Q: The target is the cell shape determination protein CcmA from Polynucleobacter, possibly just one domain of it.

Target sequence: MMFDQKKSTNYHLQFSNEIGTGSQVLGNLEGNGHFRVSGNFIGNITEAKGSKSTLVIDKNGVLKGDIHYTNLIVAGRIDGSITVDEKMEVYPSAVIRGDIRYKILDIHPDAKVDGLLSCAALDKVNSSESEVLELKTNKKSA

Starting binder: MRRYRLILERADDPARFEVEFDSDAADPEVRLNNTRGVVILPDGRELPADFLSAAAALRYRIEREAA

Modelled complex:
């Protein structure tokens, strides 16, 4: 039964690529599409233009370096600076040390997070996003 | 000087915590340390990070308030 697969599919994603448990990568990677890290990654991960996808640091994954992706899910460990253009989710098993720049950040209370949190969208976007916020979110000036 | 609001929300109910702070920064930063159980505001105040004890994730939002 295809819906009874016990692999890490509870993220509701189809991954283009992954780094498996027990593997180690040293270097920088440009990810395209949904990407999963379940092994050790030392270096930086960035997202290919137009990918608009999710990076997952799975429960056994360890990343040392910096991340820039559209969306991020963390169930493993990250040491480094994180920039997420849209949404970051932090699961109970996660361990994060470093600074996080985000638009939407959800952190489970059991996660171990130590770092500076900065919401990137607020004052640098005085264009269409400001108009939407002004119109729909009740985040009004005055 | 700009006025901001830190908002901690639960995804599964309307419970939330809000606190206002001032900052000159366009991208104000708050320090989270869940191991110590605190959030540290740019003005130096420390707040409990876990006062909304919950099984669900907490959303950390920062909004700019009108002057």
């Amino acid at each position: 039964m295809m819906f009874d697969q016990k692999k890490s599919t509870n993220y509701h994603l189809q991954f283009s690529n992954e780094i498996g448990t027990g593997s180690q990568v040293l270097g920088n990677l440009e990810g395209n599409g949904h990407f999963r890290v379940s092994g050790n990654f030392i270096g930086n991960i960035t997202e290919a233009k137009g990918s608009k996808s999710t990076l997952v640091i799975d429960k056994n994954g360890v990343l040392k370096g910096d991340i820039h992706y559209t969306n991020l899910i963390v169930a493993g460990r990250i040491d480094g600076s994180i920039t997420v253009d849209e949404k970051m989710e932090v699961y109970p098993s996660a361990v994060i040390r470093g600074d996080i720049r985000y638009k939407i950040l959800d952190i489970h209370p059991d996660a171990k997070v130590d770092g500076l949190l900065s919401c990137a969208a607020l004052d640098k976007v005085n264009s269409s996003e400001s108009e939407v916020l002004e119109l729909k979110t009740n985040k009004k000036s005055a | 000087m700009r006025r901001y609001r830190l908002i901690l929300e639960r995804a599964d109910d309307p419970a939330r915590f809000e606190v206002e702070f001032d900052s000159d920064a366009a991208d104000p930063e708050v320090r989270l340390n869940n191991t110590r159980g605190v959030v540290i505001l740019p003005d130096g105040r420390e707040l409990p990070a876990d006062f909304l004890s919950a099984a669900a994730a907490l959303r950390y939002r920062i909004e700019r308030e009108a002057a």

A: Every structure and every effect on binding here is a computational prediction, not a measurement.

Q: If the binder's Tyr60Thr variant were built, would it beat the starting template?

A: Probably not; it is predicted to fall far short. Tyr60 lies in a strand, pairs backbones with target Leu105, hydrogen-bonds to Tyr102's backbone and rests against Ile107 and Leu117. The variant cannot be placed reliably, perhaps because threonine is too short to fill that space.

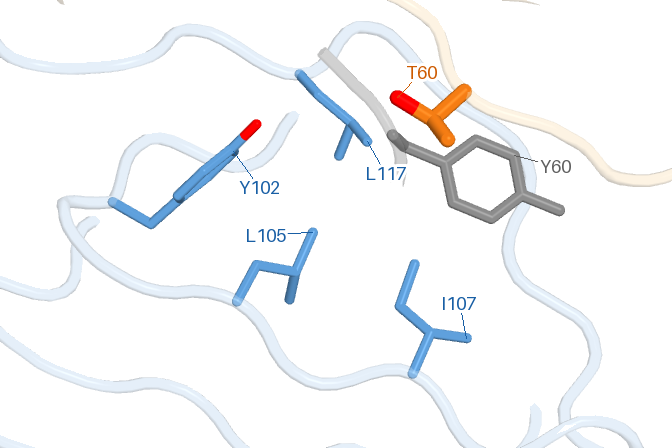
Tyr60Thr beside target Tyr102, Leu105, Ile107 and Leu117, with the old side chain gray, the new orange and target residues blue. Here and below, any dashes link polar atoms that lie close in one sampled model; only those that persist from model to model count as bonds in the text.

Q: Does Leu8Ile weaken the interaction?

A: Yes, the predicted interaction is much weaker, with no dependable binding arrangement. Leu8, in the binder's first strand, has no lasting target contact, so contacts don't explain this.

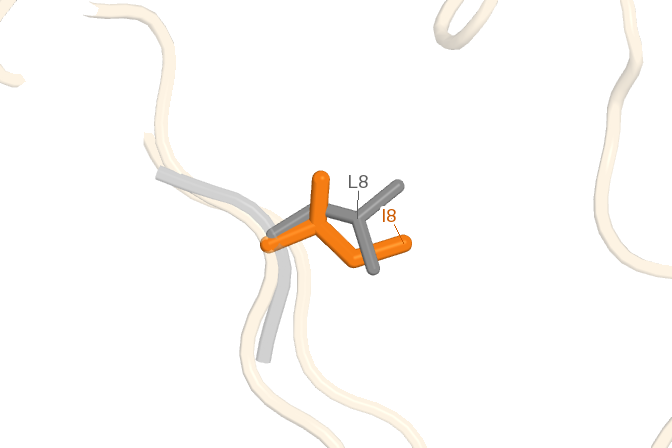
Leu8Ile overlaid on the template's pose, with no target residue close enough to show.

Q: How should Tyr60Phe affect complex formation?

A: It is predicted to be disfavoured, and the binder's placement is uncertain. Phenylalanine keeps the ring but lacks the hydroxyl, suggesting that the hydrogen bond to target Tyr102 matters.

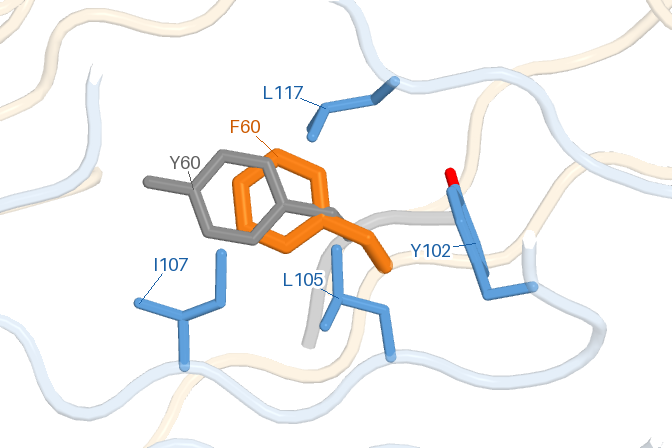
Tyr60Phe with target Tyr102, Leu105, Ile107 and Leu117.

Q: Is Ala25Ser with Leu32Ile likely to strengthen binding?

A: No, predicted binding weakens, and no clear arrangement emerges. Loop residue Ala25 has no stable target contact, while strand residue Leu32 nestles against target Val113 and Leu117 and pairs backbones with Gly115. Isoleucine may fit poorly there, but either mutation could be responsible.

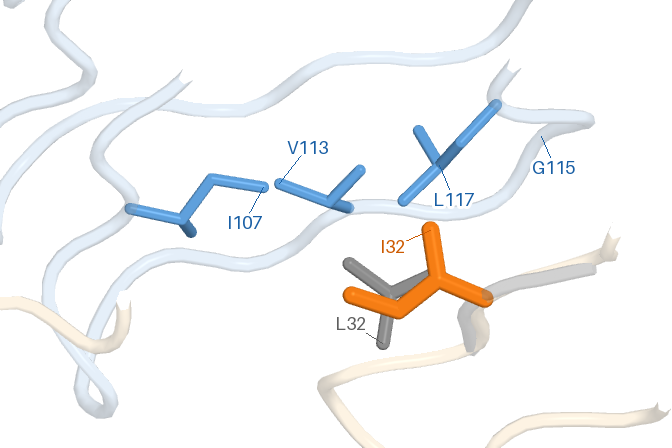
Leu32Ile overlaid on the template's pose, with target Ile107, Val113, Gly115 and Leu117.

Q: Would Tyr60Ile with Ala67Lys outperform the template?

A: Probably not; it is predicted to do far worse, with no reliable placement. Terminal Ala67 makes no lasting target contact. Losing tyrosine's ring and hydroxyl is the likelier cause, consistent with the other mutations at 60.

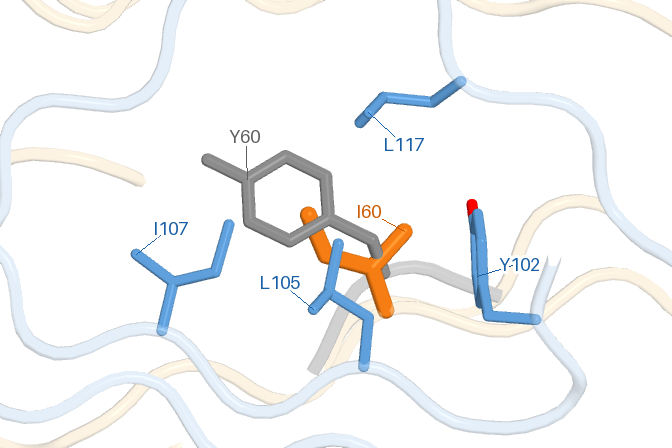
Tyr60Ile with target Tyr102, Leu105, Ile107 and Leu117.

Q: Do Leu32Phe and Arg59Asn together loosen the interaction?

A: Yes, greatly, in the prediction, leaving the arrangement unresolved. Arg59, though near the target's positive Lys87, lies against Ile104 and forms a salt bridge with Asp106 that asparagine cannot make. Phenylalanine may also crowd Leu32's site; the effects can't be separated.

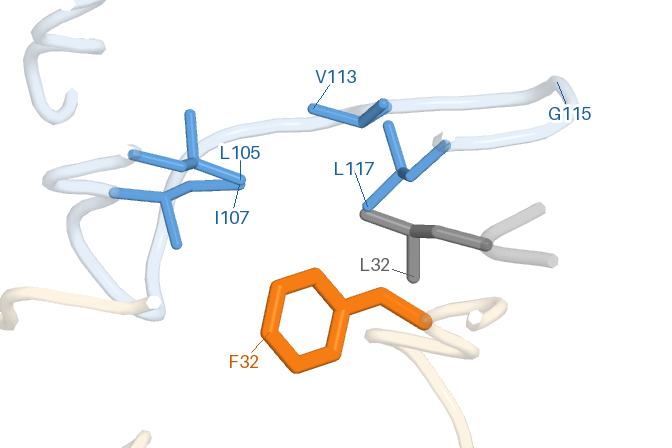
Leu32Phe with target Leu105, Ile107, Val113, Gly115 and Leu117.

Q: What does Ala56Pro do to complex formation?

A: It is predicted to be strongly disfavoured, without a trustworthy placement. Ala56 only grazes target His108 and Pro109, but proline may distort the loop leading into the binding strand.

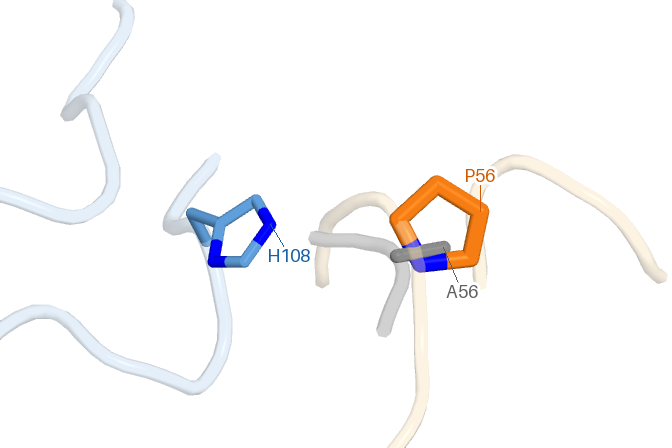
Ala56Pro beside target His108.

Q: Is Glu20Pro with Asp27Asn likely to strengthen binding?

A: Yes, predicted binding improves, and this becomes the template. Strand position 20 has no lasting target contact either way. Loop residue 27 trades a salt bridge with target Arg101 for hydrogen bonds to Ser118, Asp123 and Cys119's backbone. Binder Ala26 and Arg64 also gain hydrogen bonds to target Asn126. A neutral amide plausibly suits acidic Asp123 better, though neither mutation is tested alone.

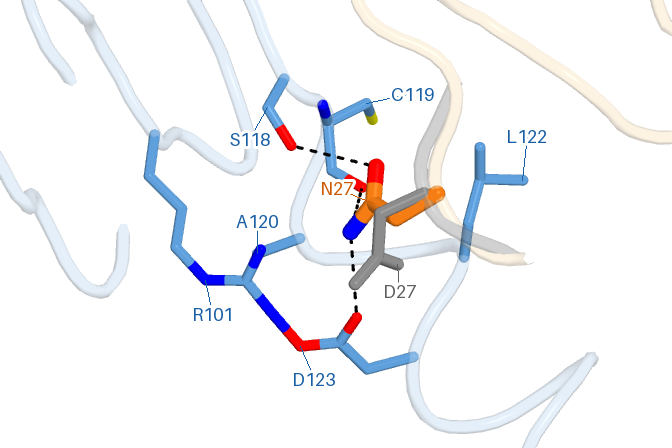
Asp27Asn, old binder overlaid on the new pose, with target Arg101, Ser118, Cys119, Ala120, Leu122 and Asp123.

Q: Would Glu29Arg with Ala57Met beat that template?

A: Most likely, yes, by the prediction, and both are carried forward. Arg29 keeps glutamate's contact with target Leu116, adds Ser118 and forms a salt bridge with Asp99. Ala57 touches only target Asp106, whereas the longer methionine also reaches Tyr91, Ile107 and His108. Both loop mutations may help. Elsewhere, binder Asn27 meets target Leu122, and binder Ile62 leaves Cys119.

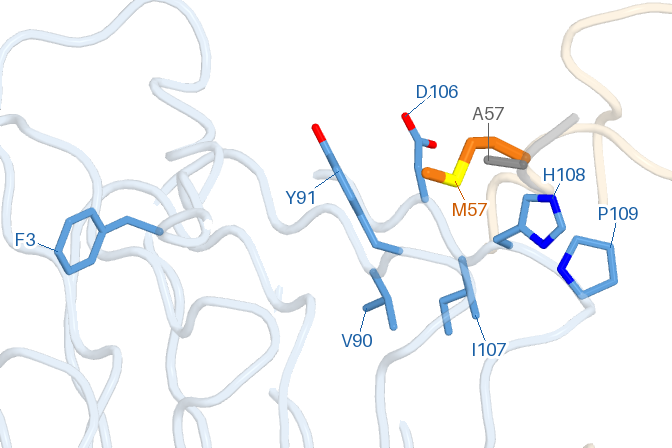
Ala57Met with target Phe3, Val90, Tyr91, Asp106, Ile107, His108 and Pro109.

Q: Does Leu52His weaken the interaction?

A: No, the predicted interaction is essentially unaffected, so the template stays. Histidine leans on target Pro109, which this loop's leucine only brushes, but the closer contact brings no apparent gain.

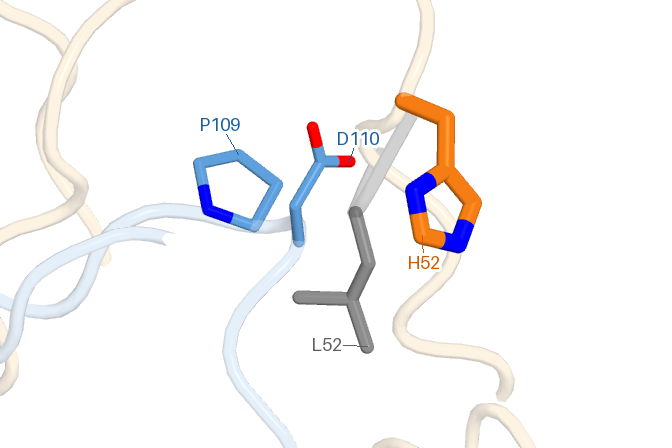
Leu52His, old binder overlaid on the new pose, with target Pro109 and Asp110.

Q: What is expected of Ala54Phe for complex formation?

A: It is predicted to be disfavoured. Like alanine, the large ring only skims target Pro109. Binder Arg29 gains contact with target Leu117, but Asn27 loses Leu122, and Ala55's backbone loses its hydrogen bond to target His108. The added bulk may unsettle the loop.

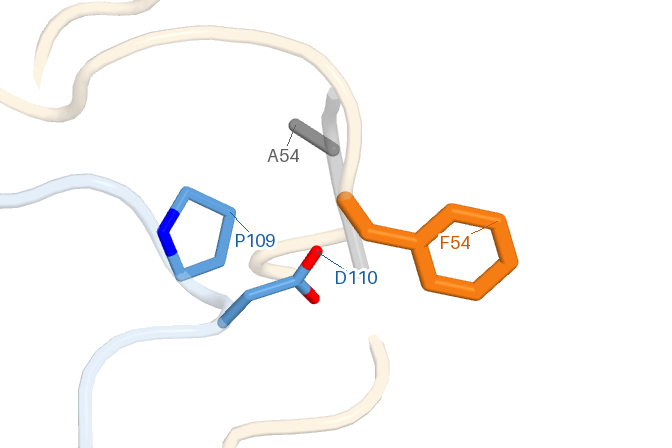
Ala54Phe near target Pro109 and Asp110.

Q: Is Leu52Ile with Leu58Phe likely to strengthen binding?

A: No, predicted binding is far weaker. Position 52 loses its faint contact with target Pro109. Phe58 retains leucine's backbone pairing with target Ile107 and its contact with Pro109, but binder Asn34 loses a hydrogen bond and packing with target Val113. The ring may displace that loop, though its role isn't isolated.

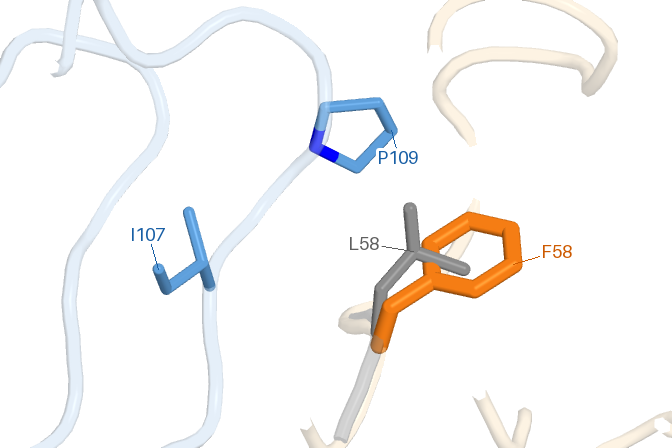
Leu58Phe, old binder overlaid on the new pose, with target Ile107 and Pro109.

Q: Would an Asp50Pro variant beat the template?

A: Most likely, yes; it is predicted to bind better and becomes the template. Contacts don't explain why: neither residue engages the target, and the Asn27 contact with target Leu122 and Ala55 bond to target His108 disappear. Proline may stiffen the binder's loop.

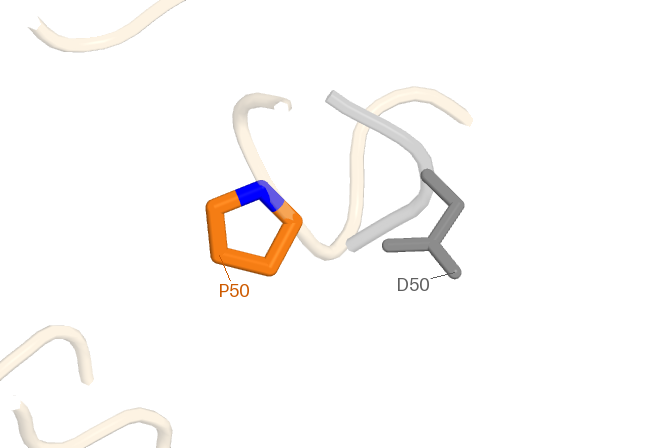
Asp50Pro, old binder overlaid on the new pose, with no target residue close enough to show.

Q: Does Leu8Ile weaken the interaction on this template?

A: No, the predicted interaction tightens, and the mutation is kept. Position 8 still has no lasting target contact, so the effect is presumably indirect. The same mutation fares very poorly on the starting binder, so its value seems to depend on the surrounding sequence.

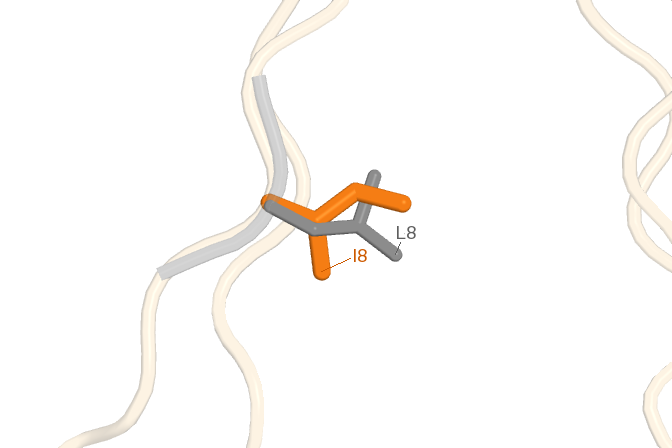
Leu8Ile, with no target residue close enough to show.

Q: How do Arg31Asn and Asn34Thr together affect complex formation?

A: They are predicted to leave it about the same, so the template stays. Strand position 31 still touches target Leu116 but loses its salt bridge with Asp114. Thr34 keeps the hydrogen bonds to the backbones of target Ala111 and Val113, while losing packing against Val113. Binder Leu52 settles against target Pro109, possibly compensating.

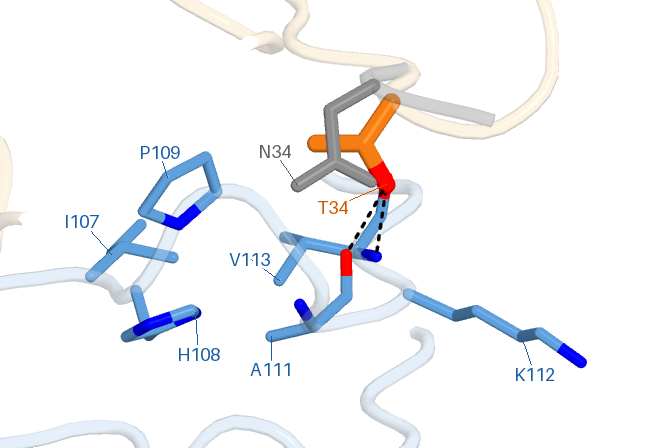
Asn34Thr with target Ile107, His108, Pro109, Ala111, Lys112 and Val113.

Q: Is Arg29Tyr with Leu58Ala likely to strengthen binding?

A: No, predicted binding weakens greatly. Tyr29 still touches target Leu116 and Ser118 but forfeits the Asp99 salt bridge. Ala58 keeps its backbone pairing with target Ile107 but no longer reaches Pro109. Either loss could matter, and new contacts from binder Val30 to Leu117 and Ala54 to His108 don't make up for them.

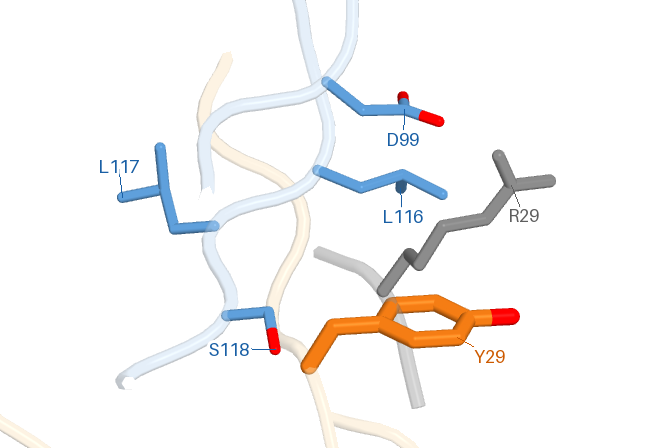
Arg29Tyr with target Asp99, Leu116, Leu117 and Ser118.

Q: Which design is best overall?

A: The one carrying Leu8Ile, Glu20Pro, Asp27Asn, Glu29Arg, Asp50Pro and Ala57Met. It is predicted to bind far better than the start, with a confidently modelled interface.

Final binder: MRRYRLIIERADDPARFEVPFDSDAANPRVRLNNTRGVVILPDGRELPAPFLSAAAMLRYRIEREAA

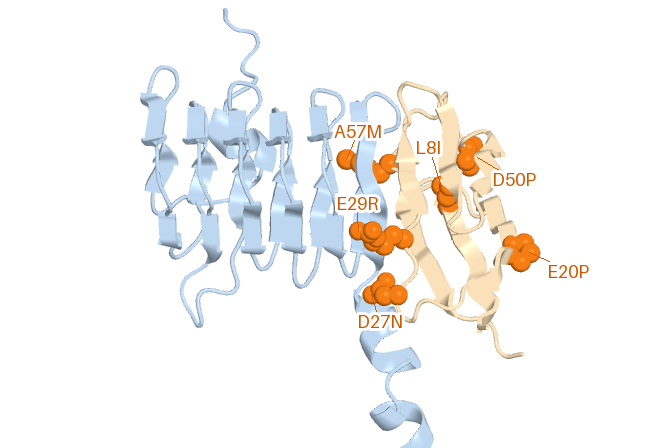
The final complex, target pale blue and binder pale orange, with side chains that differ from the start as orange spheres.

Q: What does this target want from a binder?

A: The predictions favour two stretches of backbone pairing: binder residues 30, 32 and 34 along target Leu117, Gly115 and Val113, and binder 58 and 60 along target Ile107 and Leu105. Position 60 has the clearest preference: tyrosine, offering a ring for Ile107 and Leu117 and a hydroxyl for Tyr102's backbone. Leucines at 32 and 58 and Arg59 opposite target Asp106 look worth keeping, though that evidence comes from paired mutations.

With the same caveat, the predictions favour a neutral hydrogen-bonding side chain at 27 for target Ser118 and Asp123, a positive one at 29 for Asp99, and a long hydrophobic one at 57 reaching Tyr91. Binder positions 31, 34 and 52 tolerate some change, and Pro50 and Ile8 help the later templates from outside the interface. The predictions argue against replacing Tyr60, putting proline at 56 or adding a bulky ring at 54.